The target, tubulin-specific chaperone A from Streptophytina: MSDVKSLKLRAGICKRLLKELKSYETEVEKDAARVEEMKASGADSHDIKQQENVLAESRMMVPDCRKRLEAAYYDLESTVDGARDDTALVDTSEFKEALEILAEASQVVG

The starting design, a 68-residue minibinder: SEAYIIFSRQLRELARRVDNGETTLEQAIEDYNEILRQMEEADPALLEALRFEIESLLEAIRELADRQ

Predicted structure:
Amino acid sequence: MSDVKSLKLRAGICKRLLKELKSYETEVEKDAARVEEMKASGADSHDIKQQENVLAESRMMVPDCRKRLEAAYYDLESTVDGARDDTALVDTSEFKEALEILAEASQVVG
Amino acid sequence: SEAYIIFSRQLRELARRVDNGETTLEQAIEDYNEILRQMEEADPALLEALRFEIESLLEAIRELADRQ
Repeated sequence: MSDVKSLKLRAGICKRLLKELKSYETEVEKDAARVEEMKASGADSHDIKQQENVLAESRMMVPDCRKRLEAAYYDLESTVDGARDDTALVDTSEFKEALEILAEASQVVG
Repeated sequence: SEAYIIFSRQLRELARRVDNGETTLEQAIEDYNEILRQMEEADPALLEALRFEIESLLEAIRELADRQ
């Protein structure tokens, strides 16, 4: 696999996982709000329990996605580090995108 | 609902295997198609309810195909 193709693929994986993480976090917020609305409106207890189970599932998606993003982040970081002194690579749009993705991912990985 | 939770979990677990390199492309495609078939049989509304998860998993499978 060429170095440019490798950068593009690895950056794409990180970008997808960043999007997924944000979406799961939003889903958790939406699911939690629905549970609270149902409680406030006096919904049936069986229906509230089912919604709580949905919330519990969406809450599990966040740490699972974060683990996958962390692995993809370090893989991309290693690839960028190996390419840093390569004049054929550093001017490519793929390298610039990889740097942007690393910067964004570093804020949520740690 | 119970069906939602079951299929959400199955989609997530397949995505994990794809991302971690724990499946072949052929097996991932077979598993993907079977999950969607079972979802539609159980409740066609699940296809829309889990649309984001399905699209993300399909994108992960395309990435796996690109690695070959």

The site lay almost entirely on target helices. At one end, M1, L9, G12, I13 and L17 offered a nonpolar surface among the basic K5, K8, R16 and K19. Further along came E20, S23, Y24 and E27, with E57, M61, D64, C65 and R68 completing the site. All structures and changes in binding described here were computed, and none was checked by experiment.

The first variant made D66->N in helix 3 of the binder. The starting design could not be placed reliably on the target, so D66 had no contacts to assign. The predicted binding call was a loss. The variant had no dependable pose either, which left the result unexplained, and D66 stayed.

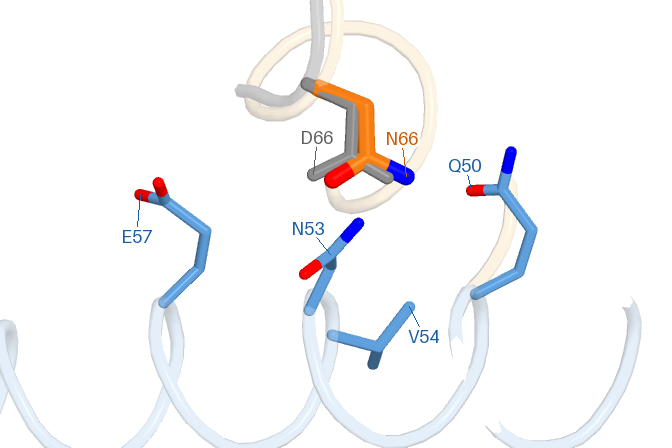
D66->N with the old binder laid onto the new pose, showing the old side chain in gray, the new one in orange and target Q50, N53, V54 and E57 in blue. Only one of the repeated predictions is pictured each time, with dashes for its possible hydrogen bonds; some don't hold up in repeat predictions, and the text doesn't count them.

R67->A changed the neighbouring binder residue, whose contacts were equally uncertain. With this mutation, predicted affinity rose sharply. The binder now took a well-defined pose, with A67 resting against target M1 and L9. A methyl group probably suited this nonpolar patch better than a long cation close to target K5. This variant became the working design.

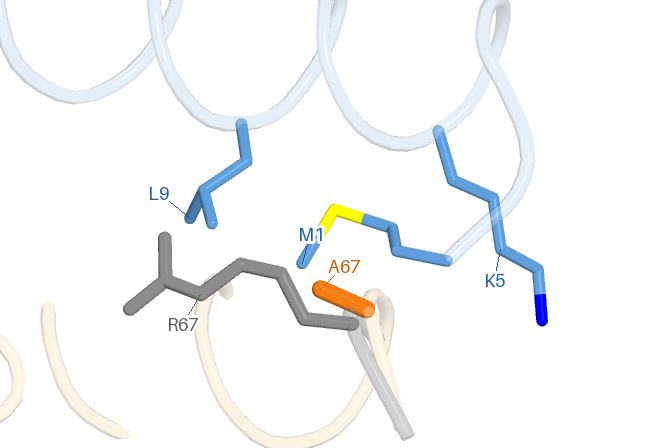
R67->A near target M1, K5 and L9, with the old binder laid onto the new pose.

F52->T, A60->Y and A67->I came together in helix 3. Binder F52 had lain against target E20 and S23, A60 had grazed target R16, and A67 had met target M1 and L9. The modelled complex appeared far less stable than the working design. No reliable pose remained. Larger residues at 60 and 67 may have crowded the interface, or the ring at 52 may have been missed, but these effects could not be separated.

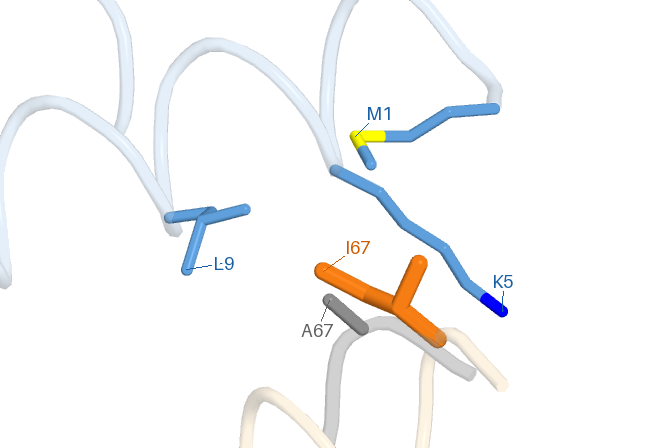
A67->I with target M1, K5 and L9.

R9->H replaced a helix 1 arginine that lay against target E57 and formed a salt bridge with it. The prediction was that binding would be compromised. The histidine made no lasting contact, and binder I5 lost its packing against target N53 and E57. Shorter and mostly neutral, histidine probably could not hold this end of the helix beside the glutamate.

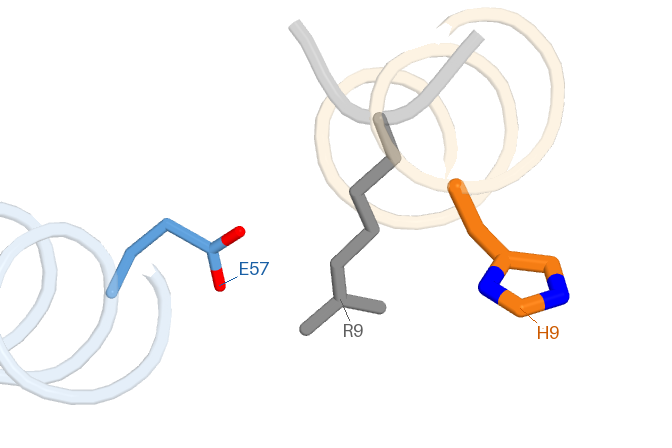
R9->H with target E57.

F52->I exchanged the binder ring that covered target E20 and S23 for a branched aliphatic side chain. The computed call for binding was a loss. The isoleucine met target S23 and Y24, and the pose shifted. Binder E53 gained packing and a hydrogen bond with target Y24, while binder Y4 took over from I5 and R9 in packing against target E57. The flat ring seemed to seat the whole binder better, and it was retained.

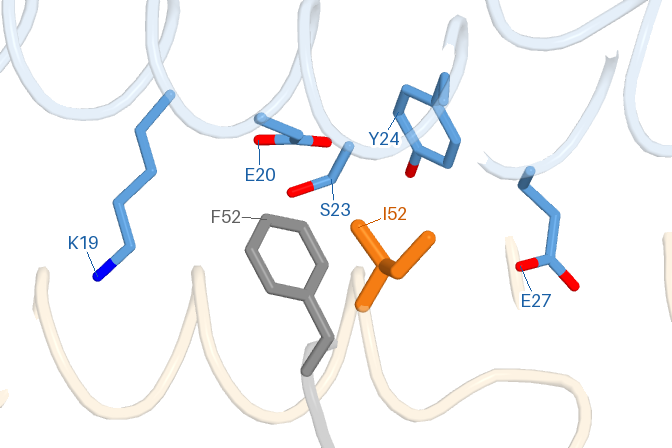
F52->I among target K19, E20, S23, Y24 and E27.

R16->A shortened an arginine in the binder's helix 1 that had only brushed target R68. With alanine there, expected affinity rose. The small side chain settled against target R68, plausibly because removing a bulky positive neighbour let that arginine approach. The mutation joined R67->A in the working design.

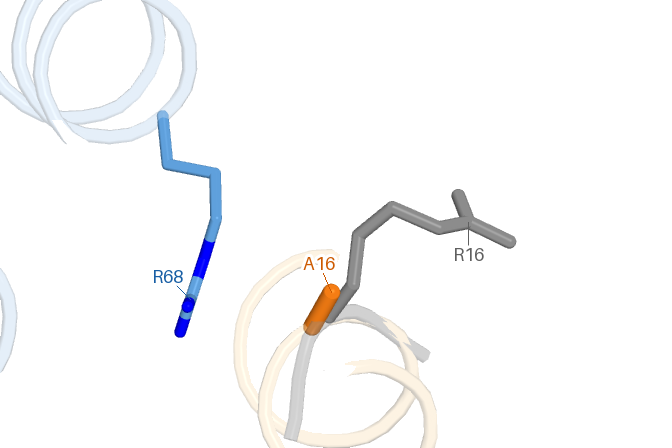
Binder R16->A with target R68.

S56->A removed the hydroxyl from a helix 3 serine that touched target E20 and hydrogen-bonded to it. In the model, the complex appeared much less stable than the working design. Alanine still touched E20 but could not bond to it, binder E59 came close to that same negative charge, and binder Y4 lost its hydrogen bond to target E27. A small polar group probably made a better neighbour for the carboxylate, though the rearranged helix 1 contacts may have shared the cost.

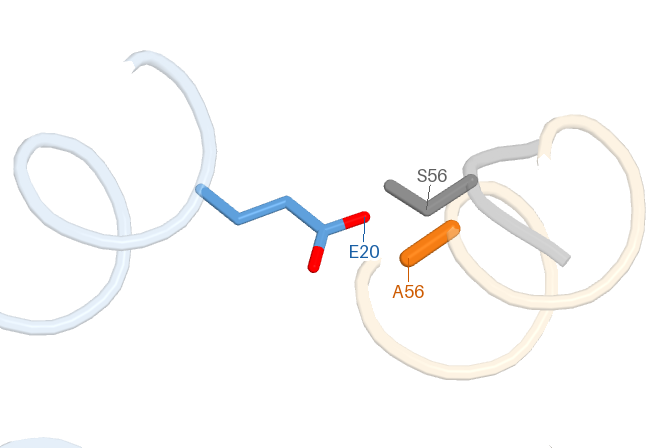
S56->A with target E20.

E53->N neutralised a helix 3 glutamate that sat near the like charge of target E27. Binding was predicted to suffer. The asparagine only skimmed target Y24 and M61, while binder R12 gained a salt bridge to target D64. Less repulsion and a new ion pair would ordinarily help, so the contacts did not explain this result. E53 stayed.

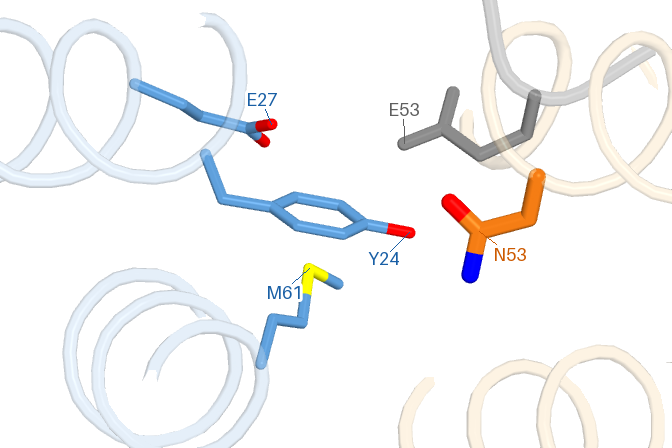
E53->N with target Y24, E27 and M61.

The next variant combined S1->Y at the binder's N terminus, S8->V in helix 1 and E53->I in helix 3. S1 had lightly touched target Q50 and V54, S8 had grazed target M61, and E53 had been near target E27. The predicted call was a large loss. The tyrosine remained marginal, the valine packed against target E57 and M61, and the isoleucine against target Y24. Binder R12 gained a bridge to target D64, but binder F52 came off target E20. The added nonpolar contact may have disturbed the fit, although no single mutation could be blamed.

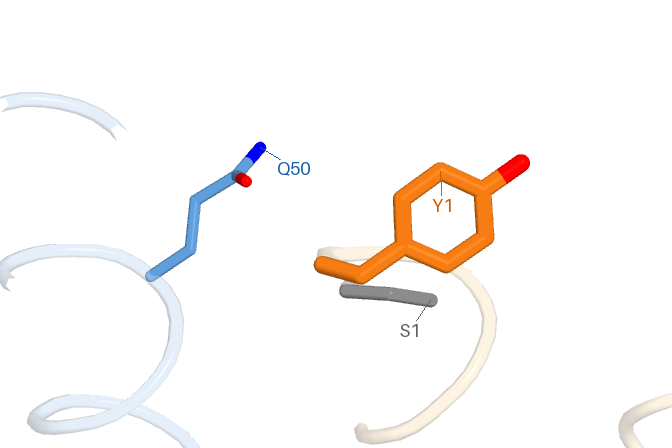
S1->Y with target Q50.

E63->N altered a helix 3 glutamate that lay over target G12 and formed a salt bridge with target R16. Modelled affinity rose with the change. The asparagine packed against target L9 and G12 and hydrogen-bonded to the L9 backbone. Binder A60 closed onto target R16, although binder S56 lost its hydrogen bond to target E20. Glycine leaves the nearby backbone exposed, and a short amide able to donate a hydrogen bond probably fitted there better than a longer acid. The mutation was carried forward.

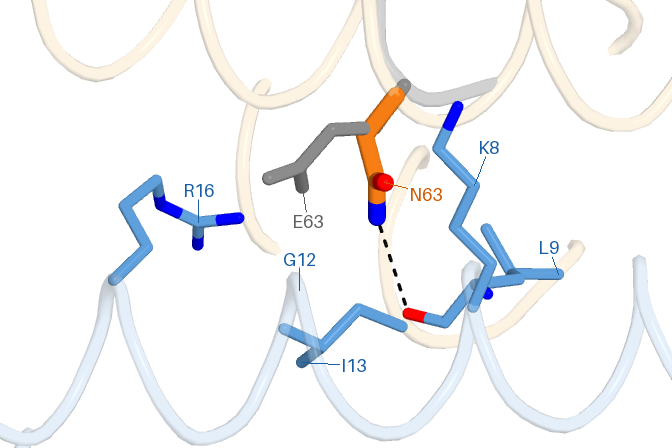
E63->N with target K8, L9, G12, I13 and R16.

Y4->F and S8->R in helix 1 were tried with Q27->R in helix 2. Binder Y4 had hydrogen-bonded to target E27 and leaned on target V54, S8 had scarcely reached target M61, and Q27 had no persistent contact. Carrying all three, the computed complex appeared more stable than the working design. Binder R8 formed a salt bridge with target E27 and lay along M61, while binder F4 and R27 held no steady contact. Binder R12 engaged target E20 and Y24, and binder R9 let go of target E57. Pairing arginines with the acidic middle of the site was a plausible source of the gain, but no mutation was tested alone. All three were kept.

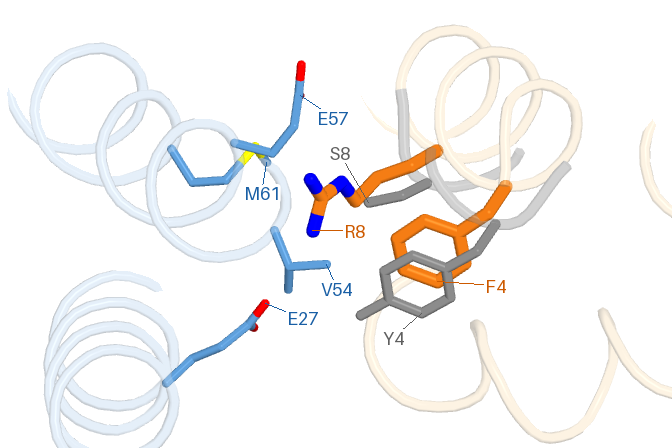
S8->R and Y4->F with target E27, V54, E57 and M61.

D19->E added a methylene to a helix 1 aspartate that rested on target I13 and formed a salt bridge with target R16. The prediction was that binding would be severely compromised. The binder could no longer be placed with confidence. Since the charge was unchanged, the position probably depended on the shorter reach of aspartate.

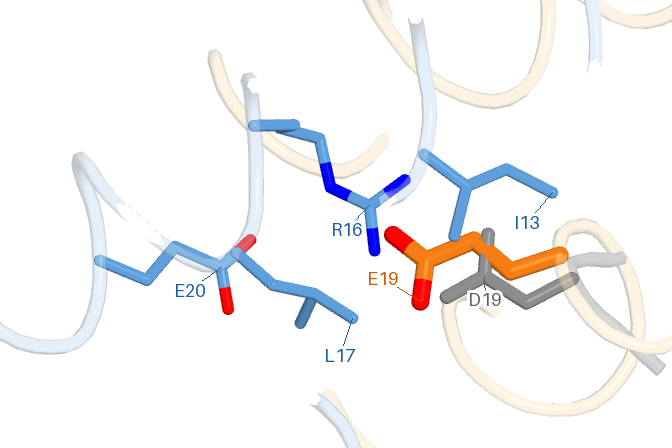
D19->E near target I13, R16, L17 and E20, with the variant laid onto the earlier design's pose.

S56->W put an indole where the binder's serine sat against target E20. The computed binding call was a heavy loss. Tryptophan spread over target R16, E20, S23 and Y24, while binder F52 lost its hold on E20, S23 and Y24. The new ring apparently displaced the phenylalanine from a surface it already covered well.

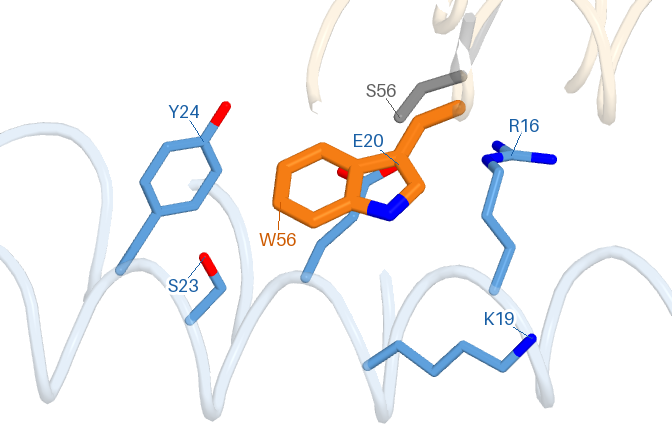
S56->W with target R16, K19, E20, S23 and Y24.

E53->L and S56->D in helix 3 were combined with Q68->Y at the binder's C terminus. E53 had by now formed a hydrogen bond to target Y24, S56 touched target E20, and Q68 made a backbone hydrogen bond with target K5. With these mutations, predicted affinity fell. Leucine packed against target Y24 without the bond, and tyrosine found no stable partner. Aspartate paired with target R16 but also sat near the negative E20, while binder R12 lost target E20 and Y24. Repulsion and lost polar contacts may have outweighed the gains, which included a restored bridge from binder R9 to target E57. The individual effects were unresolved, and the set was dropped.

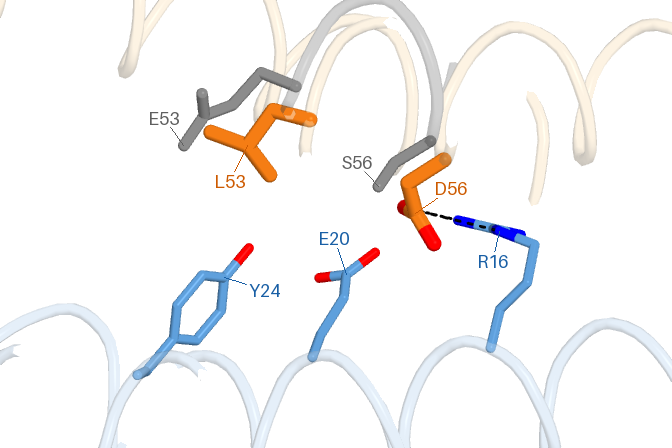
S56->D and E53->L with target R16, E20 and Y24.

I5->V trimmed a helix 1 residue that lay against target E57. The modelled complex appeared about as stable as the working design. Valine only just reached E57, binder R8 switched its salt bridge from target E27 to E57, and binder N63 gained contact with target G12. These small changes may have offset one another, and I5 stayed.

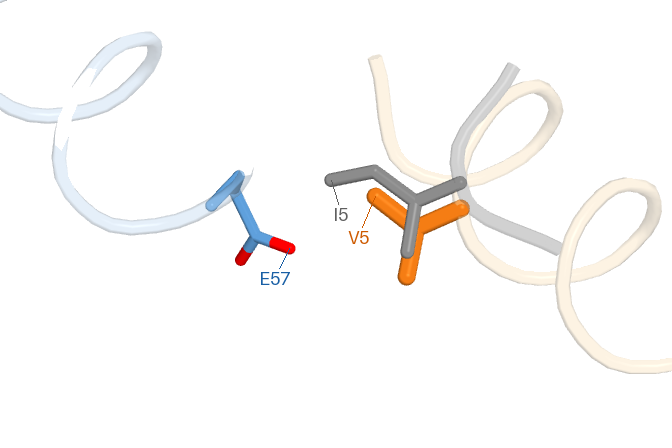
I5->V with target E57.

L57->A shortened a leucine in the binder's helix 3 that had no regular contact with the target. Binding was predicted to be essentially untouched. Alanine made no contact either, which probably explained the tolerance. Binder I5 gained target V54, while binder R12 lost its bonds to target E20 and Y24 and its packing on R68, suggesting that those interactions were not indispensable. The working design kept L57.

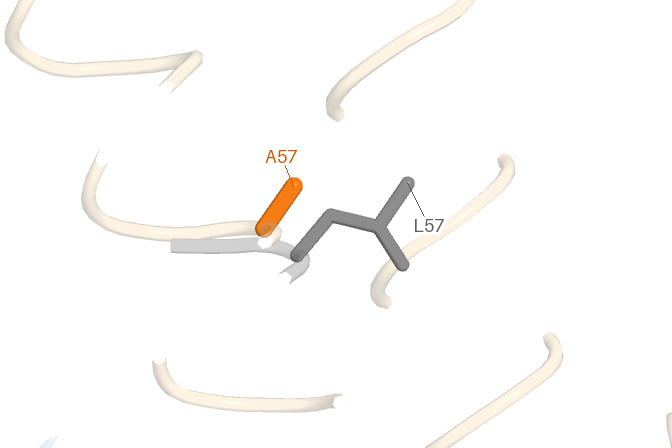
Binder L57->A, with no target residue close enough to be drawn.

I5->L changed the branching of the binder side chain beside target E57. Expected affinity held roughly steady. Leucine kept that packing, binder N63 gained target G12, and binder R8 lost its bridge to target E27. As with valine, the position seemed indifferent to the exact aliphatic shape, and the mutation was not adopted.

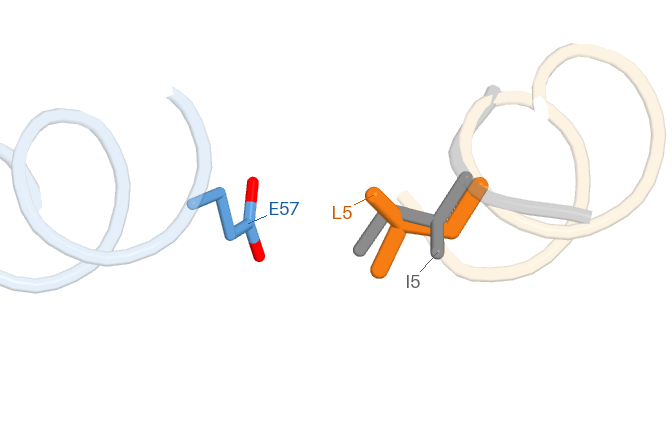
I5->L with target E57.

The best design overall carried Y4->F, S8->R, R16->A, Q27->R, E63->N and R67->A. It had a confidently modelled interface and was predicted to bind far better than the start.

Its sequence: SEAFIIFRRQLRELAARVDNGETTLERAIEDYNEILRQMEEADPALLEALRFEIESLLEAIRNLADAQ

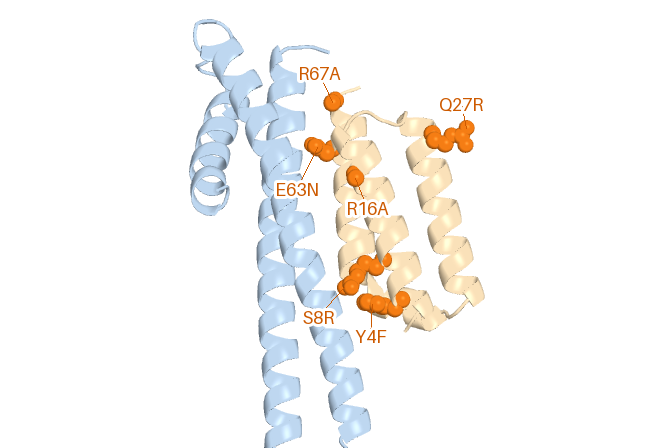
The whole final complex, with the target in pale blue, the binder in pale orange and the side chains that differ from the start as orange spheres.

The predictions favored a binder that laid helices 1 and 3 against the target, with small side chains at the points of close approach. Alanine at binder position 67, against target M1 and L9, gave the largest predicted gain. Alanine at 16, opposite target R68, and asparagine at 63, bonded to the backbone of target L9, each helped alone. In the middle of the interface, the predictions preferred a short acid at binder 19 for target I13 and R16, phenylalanine at 52 over target E20, S23 and Y24, and a small, neutral, polar serine at 56 beside target E20. Glutamate at 53, which ended up hydrogen-bonded to target Y24, outranked every variant that replaced it.

Around these, the best model placed binder R8 against target E27 and M61, and binder R12 among target E20, Y24, M61 and D64, although individual bridges came and went at little predicted cost. Binder E59 paired with target K19, binder E59 and A60 lay against target R16, and the binder's terminal Q68 made a backbone hydrogen bond with target K5. Arginine was preferred to histidine at binder 9, even though its salt bridge was later lost. Binder position 5 accepted valine or leucine, and 57 accepted alanine.

The predictions argued against arginine at binder 16 or 67, a longer acid at 19, replacing the ring at 52 with a branched side chain, and either removing the hydroxyl or adding bulk at 56. Extra nonpolar contact did not pay in the variants where it came at the expense of binder F52's place on target E20.